# Changes to a nanobody against an Amycolatopsis NlpC/P60 domain-containing protein

Target sequence: MLSAVMVALFSGVAVQASAAPVDYEQVGDLAHTQYELGKPFVYGAAGPNSFDDSGLVKWCYAQFGVPLPRTATAQYTASRAIPDEQRRKGDLVFSGRSAVGIYYDNGDMVIPLPETGKVSLVTVKDTMTTRTLRR

Starting nanobody, numbered sequentially along the chain: QVQLQESGGGLVQPGGSLRLSCAASGRTISGYSSSWFRQAPGKEREFVATAIAGTDATFYADSVQGRFTVSRDNAKNTVYLQMNSLKPEDTAVYYCAIPVSVSPSDYRTYWGQGTQVTVSS

This is the structural model for those sequences.
Amino acid sequence: MLSAVMVALFSGVAVQASAAPVDYEQVGDLAHTQYELGKPFVYGAAGPNSFDDSGLVKWCYAQFGVPLPRTATAQYTASRAIPDEQRRKGDLVFSGRSAVGIYYDNGDMVIPLPETGKVSLVTVKDTMTTRTLRR
Amino acid sequence: QVQLQESGGGLVQPGGSLRLSCAASGRTISGYSSSWFRQAPGKEREFVATAIAGTDATFYADSVQGRFTVSRDNAKNTVYLQMNSLKPEDTAVYYCAIPVSVSPSDYRTYWGQGTQVTVSS
Repeated sequence: MLSAVMVALFSGVAVQASAAPVDYEQVGDLAHTQYELGKPFVYGAAGPNSFDDSGLVKWCYAQFGVPLPRTATAQYTASRAIPDEQRRKGDLVFSGRSAVGIYYDNGDMVIPLPETGKVSLVTVKDTMTTRTLRR
Repeated sequence: QVQLQESGGGLVQPGGSLRLSCAASGRTISGYSSSWFRQAPGKEREFVATAIAGTDATFYADSVQGRFTVSRDNAKNTVYLQMNSLKPEDTAVYYCAIPVSVSPSDYRTYWGQGTQVTVSS
């Protein structure tokens, strides 16, 4: 700790070794805004006017500089599993490997659904798994 | 397709202000979100601010909240970043980025070439 601080001070660069390139909670807030705006579900859509499930994920993360692949399956592979107890706003919630939402708060996630025709806020089920793009 | 050119960078003392501009050409950008990122030497590029298309919503990195303001002038097809109360840790190359739809199923993020901001006493 002290030597790491000393190195950062003496180098004249405030080396932020743990600098966070992504504010994941703001990703979740952005997703929730798409729900509040009533954006429609459209299969194959990736924003800004309409979304499918993995399209919403890709679009929201791109606003914060994180490129993601287009499909839910590829997003599953690009993320890592975490225990549900460590779930935070912005983390991904998967049903199997083929459906994905963005965790918001209070056990709810944001996900565009064909059943409702729009970006929806729904309860995360026990059968779903949490994955993260955080380091 | 879309070309982005940042300007307004320079050398400024701590506590000073700068306004960055990002002029877009090739397409009207008012329908798309507009974002600012920065990259300091030896660091990963980090998010600074975004203005969301179709709403008044704006988002800021914690490190700049309350000091920086993102805005747009749709008539000039230009995005701005007003930077106040500048600190040495704000020293970086600043980039604008605009994710533009290229198909119903995808989009491409266009990046400017960057403008240098140096905050030094």

All structures and binding outcomes here were computed, and none was measured in the lab.

## Thr55Ile + Arg108Ile

Neither Thr55 in the binder's CDR2 loop nor Arg108 in CDR3 touched the target consistently. Computationally, this mutant bound less favorably than the starting design, which remained the incumbent. It had no reliable pose, and the old contacts did not explain the loss.

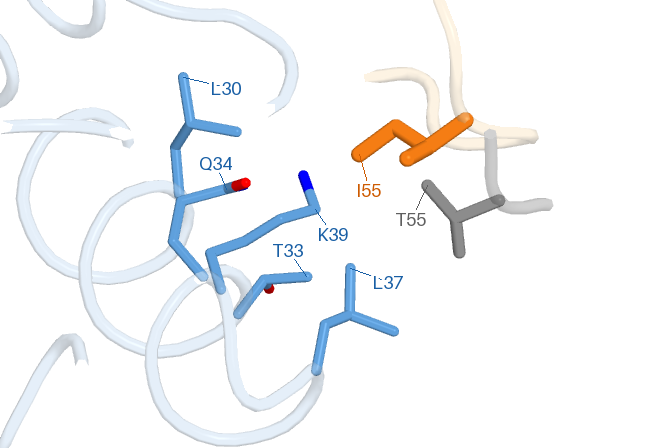
Thr55Ile near target Leu30, Thr33, Gln34 and Leu37, with the old side chain gray, the new one orange and target residues blue. Only one of the repeated predictions is pictured each time, with dashes for its possible hydrogen bonds; the text goes by what most predictions agree on, which may be fewer bonds.

## Ser33Leu + Ile52Phe

Ser33 in CDR1 grazed target Trp59 and Gln63, while Ile52 in CDR2 rested against target Leu30. The mutant was predicted to bind more weakly than the incumbent, and its placement was uncertain. Both side chains grew, so crowding was a possible cause.

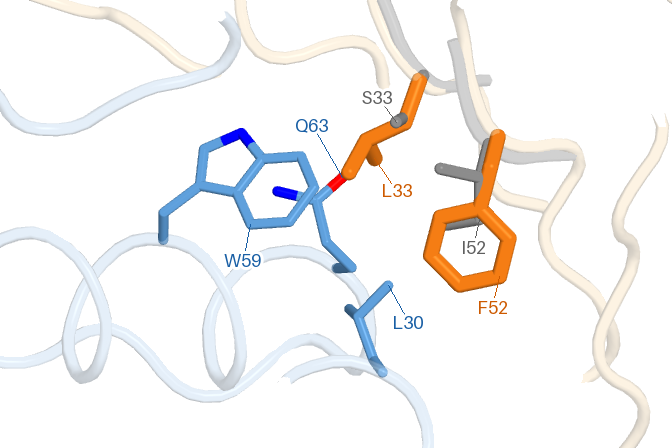
Ser33Leu and Ile52Phe laid onto the earlier pose, beside target Leu30, Trp59 and Gln63.

## Ser33Thr + Pro104Gly

Ser33 lay at the edge of target Trp59 and Gln63, and Pro104 in CDR3 shared a backbone hydrogen bond with target Ala46. Relative to the incumbent, these changes seemed to disfavor the modelled complex. No dependable pose emerged. Glycine can make the same backbone bond, but its flexibility may have loosened the loop.

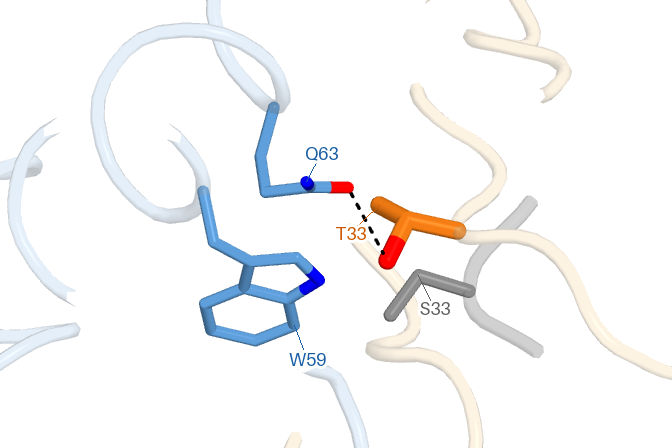
Ser33Thr beside target Trp59 and Gln63.

## Thr50His + Ser101Phe + Ser105His

Thr50 in CDR2 brushed target Gln63. In CDR3, Ser101 hydrogen-bonded to the backbone of target Gly47, and Ser105 lay against target Gly44, using its own backbone to bond to that residue and target Arg70. This set underperformed the incumbent in the predictions and could not be placed convincingly. The rings may have been too bulky where small residues had approached the target closely.

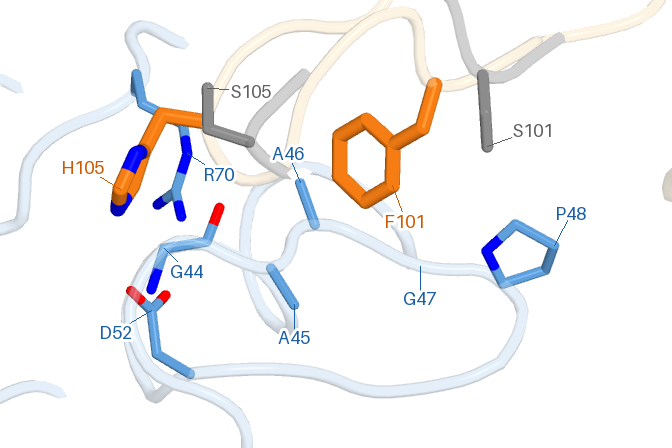
Ser101Phe and Ser105His laid onto the earlier pose, near target Gly44 through Pro48 and Arg70.

## Thr55Ile + Ala57Lys + Arg108Ile

Like Thr55 and Arg108, Ala57 in CDR2 had no lasting contact with the target. The predicted consequence was strengthened binding, and this mutant became the incumbent.

Ile55 now packed against target Leu37, a natural hydrophobic pairing. Lys57 only grazed target Thr33, and Ile108 made no consistent contact. Binder Ser33 gained a hydrogen bond to target Gln63, and binder Ile52 reached target Trp59 and Gln63. Binder Tyr32 left target Pro48, and Ser101 lost its bond to target Gly47.

Ala57Lys alone separated this mutant from the first, so it made the difference in this background, although its faint contact did not explain how.

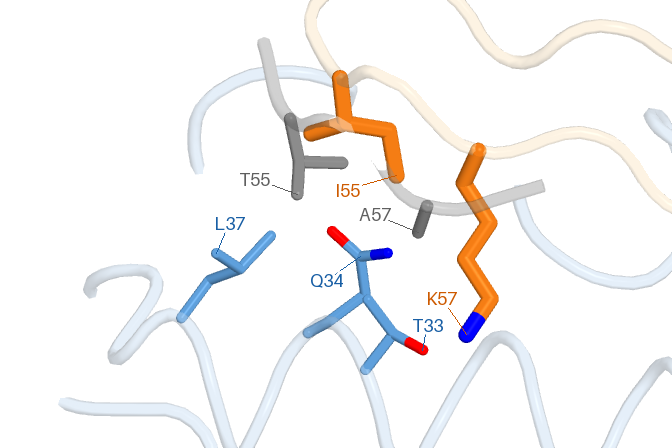
Thr55Ile and Ala57Lys beside target Thr33, Gln34 and Leu37.

## Asp106Gly + Ile108Pro

In the incumbent's CDR3, Asp106 formed a salt bridge with target Lys58, while Ile108 had no regular partner. Computationally, the mutant bound far less favorably than the incumbent, with no trustworthy pose. Losing the charge pair could have mattered, as could introducing glycine and proline, which both alter the shapes a loop prefers.

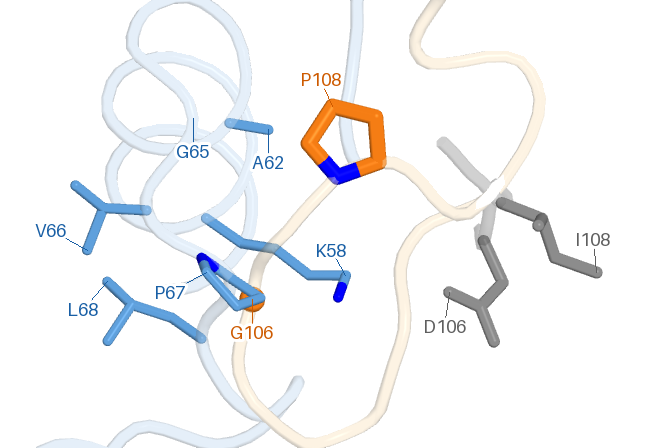
Asp106Gly and Ile108Pro laid onto the earlier pose, near target Lys58, Ala62 and Pro67.

## Phe59Tyr + Asp106Arg

Phe59 in CDR2 lay against target Gln26, Asp29, Leu30 and Phe64, and binder Asp106 paired with target Lys58. This mutant was expected to bind much more weakly than the incumbent, and its pose was unresolved. Arginine would have put a positive charge near the lysine, while tyrosine added a hydroxyl to a partly hydrophobic site. Either could have been costly.

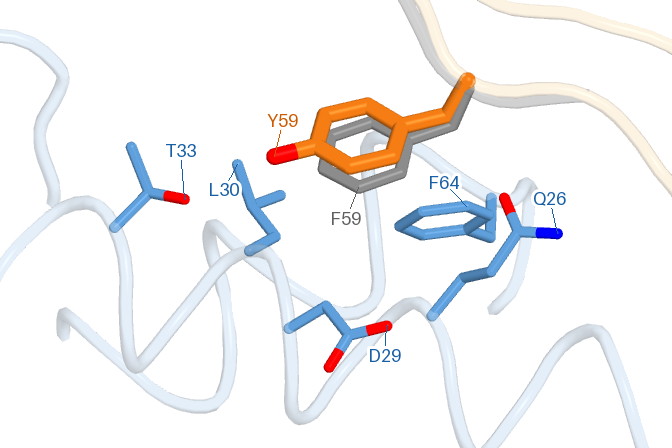
Phe59Tyr laid onto the earlier pose, among target Gln26, Asp29, Leu30 and Phe64.

## Ser33Ala + Phe59Tyr

Binder Ser33 hydrogen-bonded to target Gln63, and binder Phe59 sat in the patch around target Leu30 and Phe64. Relative to the incumbent, the pair seemed to strongly disfavor the modelled complex, leaving no credible pose. Alanine could not keep the side-chain hydrogen bond. Phe59Tyr had now appeared in two large losses, which cast suspicion on it without isolating it.

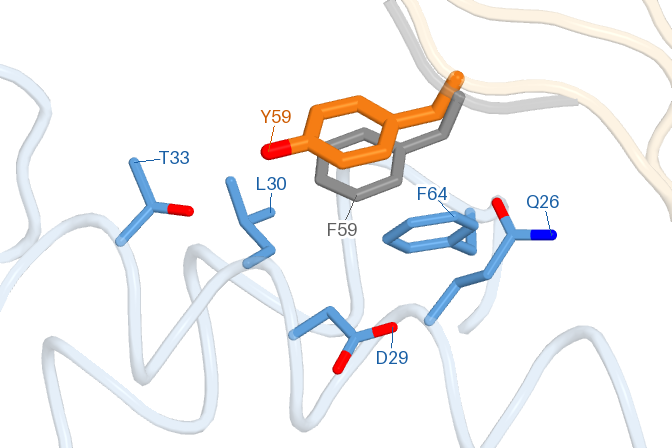
Phe59Tyr laid onto the earlier pose, near target Gln26, Leu30, Thr33 and Phe64.

## Thr50Gln + Ile52Asn

Binder Thr50 touched target Phe64, and binder Ile52 nestled against target Leu30, Trp59 and Gln63. This set fell far short of the incumbent in the predictions and had no reliable placement. Polar amides probably suited this largely hydrophobic surface poorly, since burying them costs their hydrogen bonds to water.

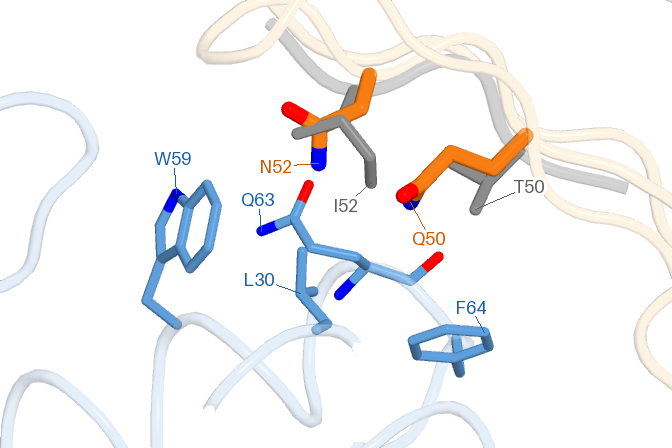
Thr50Gln and Ile52Asn laid onto the earlier pose, beside target Leu30, Trp59, Gln63 and Phe64.

## Tyr32Asp + Pro104Ile

Tyr32 in CDR1 no longer had a stable contact, and Pro104 in CDR3 only skimmed target Ala46. The computed consequence was stronger binding, making this mutant the incumbent.

Ile104 packed against target Ala45 and formed a backbone hydrogen bond with target Ala46, while Asp32 had no consistent partner. Better hydrophobic contact with this target loop was the likelier explanation, though the changes were not tested separately.

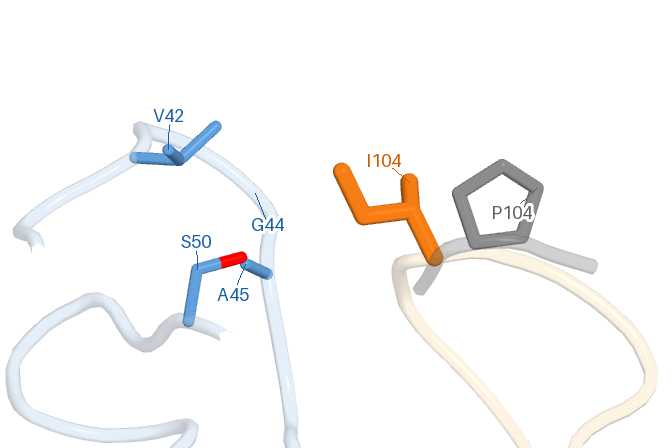
Pro104Ile, with the old binder laid onto the new pose, near target Val42, Gly44, Ala45 and Ser50.

## Ser33Tyr + Phe59Met

Binder Ser33 bonded to target Gln63, and binder Phe59 contacted target Gln26, Leu30 and Phe64. Computationally, the mutant bound less favorably than the incumbent.

The pose shifted. Tyr33 hydrogen-bonded to target Gln34 and Lys39 and packed against target Pro48 and Trp59, while Met59 kept the old partners and added target Asp29. Binder Ile52 and Lys57 engaged target Thr33, and binder Ser101 bonded to target Asn49. However, framework Phe37 lost target Phe64 and Gly65, and binder Thr50 lost a bond to the backbone of target Gln63. The new contacts apparently did not repay the displacement.

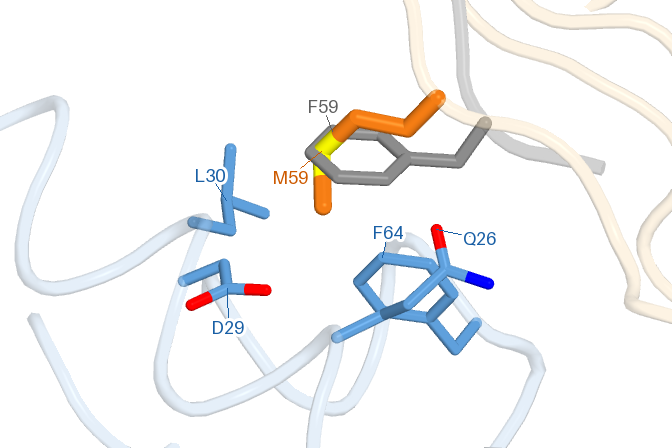
Phe59Met among target Gln26, Asp29, Leu30 and Phe64.

## Pro99Leu + Ile104Leu

In CDR3, Pro99 brushed target Gln63, and Ile104 contacted target Ala45 and Ala46. The mutant was predicted to bind much more strongly than the incumbent and replaced it.

Leu99 packed against target Ala62, and Leu104 kept both the Ala45 packing and the Ala46 backbone bond. The gain came even though binder Thr50 lost its contacts with target Gln63 and binder Ser105 lost its bond to target Arg70. The new hydrophobic contact pointed toward Leu99, but a better fit of Leu104 could also have contributed.

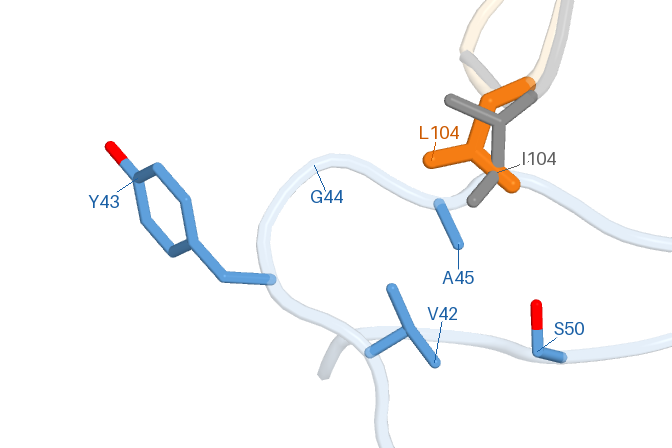
Ile104Leu beside target Val42, Tyr43, Gly44, Ala45 and Ser50.

## Leu99Pro + Leu104Pro

These changes restored the binder's original prolines where the leucines touched target Ala62 and Ala45. Relative to the incumbent, they seemed to strongly disfavor the predicted complex.

The pose moved, and binder Thr50 regained target Gln63 and Phe64. Pro104 kept the backbone bond to target Ala46 but lost Ala45, and Pro99 only grazed target Gln63. This supported the value of the leucines as a pair and suggested that the backbone bond was not enough.

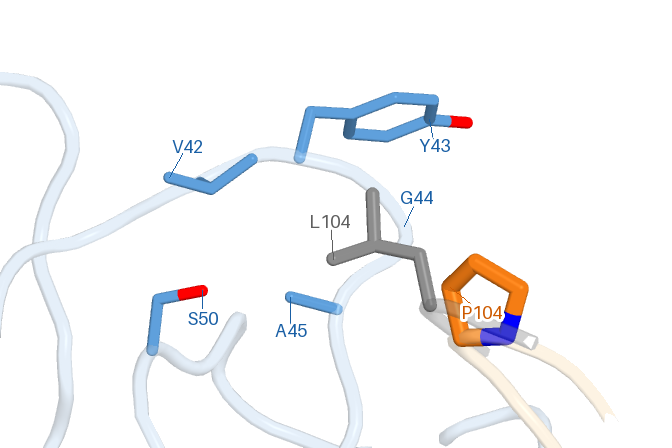
Leu104Pro beside target Val42, Tyr43, Gly44, Ala45 and Ser50.

## Ile55Phe + Leu99Glu

Binder Ile55 rested against target Leu37, and binder Leu99 against target Ala62. This set ranked far below the incumbent in predicted binding and gave no convincing pose. Glutamate would have brought a charge to a hydrophobic contact, and phenylalanine may have fitted poorly beside Leu37.

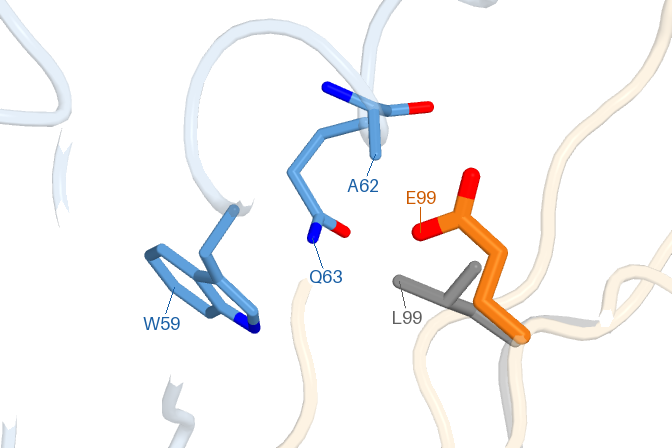
Leu99Glu laid onto the earlier pose, near target Trp59, Ala62 and Gln63.

## Ile52Leu + Ser101Asp

Binder Ile52 packed against target Leu30, Trp59 and Gln63, while binder Ser101 lightly touched target Gly47 and Pro48. The expected consequence was greatly weakened binding, and the pose was uncertain. Leucine kept the hydrophobicity but branched differently, so shape may have mattered. Alternatively, aspartate may have clashed electrostatically with the target loop's backbone oxygens.

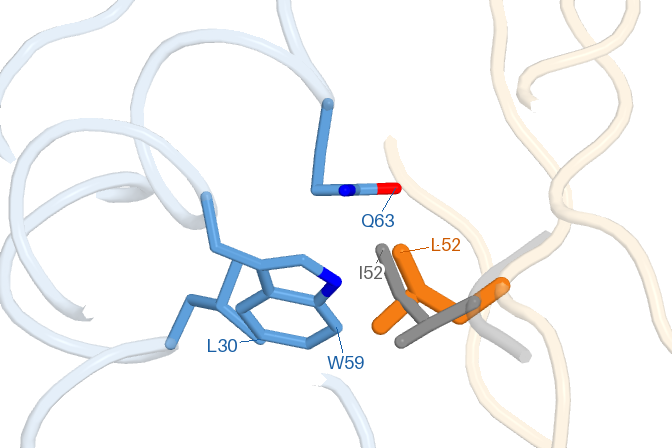
Ile52Leu beside target Leu30, Trp59 and Gln63.

## What the predictions favored

The best design was the Pro99Leu + Ile104Leu mutant, which differed from the start by Tyr32Asp + Thr55Ile + Ala57Lys + Pro99Leu + Pro104Leu + Arg108Ile. It was predicted to bind far better than the start, with moderate confidence in its interface.

Its sequence: QVQLQESGGGLVQPGGSLRLSCAASGRTISGDSSSWFRQAPGKEREFVATAIAGIDKTFYADSVQGRFTVSRDNAKNTVYLQMNSLKPEDTAVYYCAILVSVSLSDYITYWGQGTQVTVSS

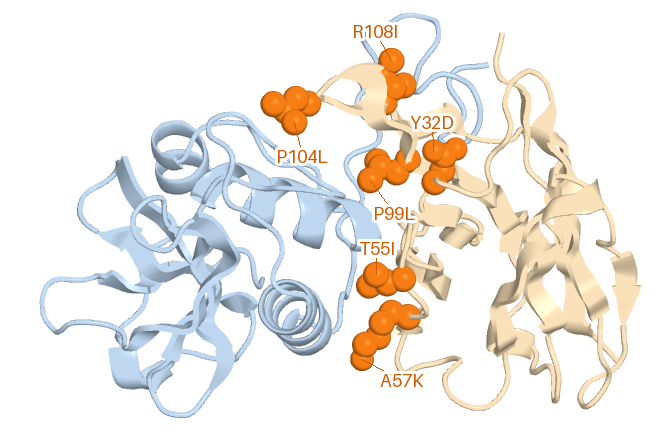
The whole final complex, with the target pale blue, the binder pale orange and side chains that differ from the start as orange spheres.

The predictions favored hydrophobic side chains against the target's helices. Binder Ile52 covered target Leu30, Trp59 and Gln63, Ile55 met target Leu37, and Phe59 joined framework Phe37 and Phe47 around target Phe64. In CDR3, the favored choices were Leu99 against target Ala62 and Leu104 against target Ala45, with a backbone bond to Ala46. Binder Tyr107, never varied, packed against target Lys58 and Ala62 and bonded to the Lys58 backbone.

On the polar side, the models favored a small serine at binder position 33, bonded to target Gln63, and Lys57 over alanine. Binder Asp106 also seemed worth keeping, although its salt bridge was not among the final contacts. Framework Glu44 paired with target Arg135, while binder Asp62 remained near the like-charged target Asp23, an untested possible weakness.

Because changes came in groups, the warnings were tentative. The predictions argued against replacing binder Ser33, Ile52 or Phe59, even conservatively, against enlarging Thr50, Ser101 or Ser105, and against proline or glutamate at 99 and proline or glycine at 104.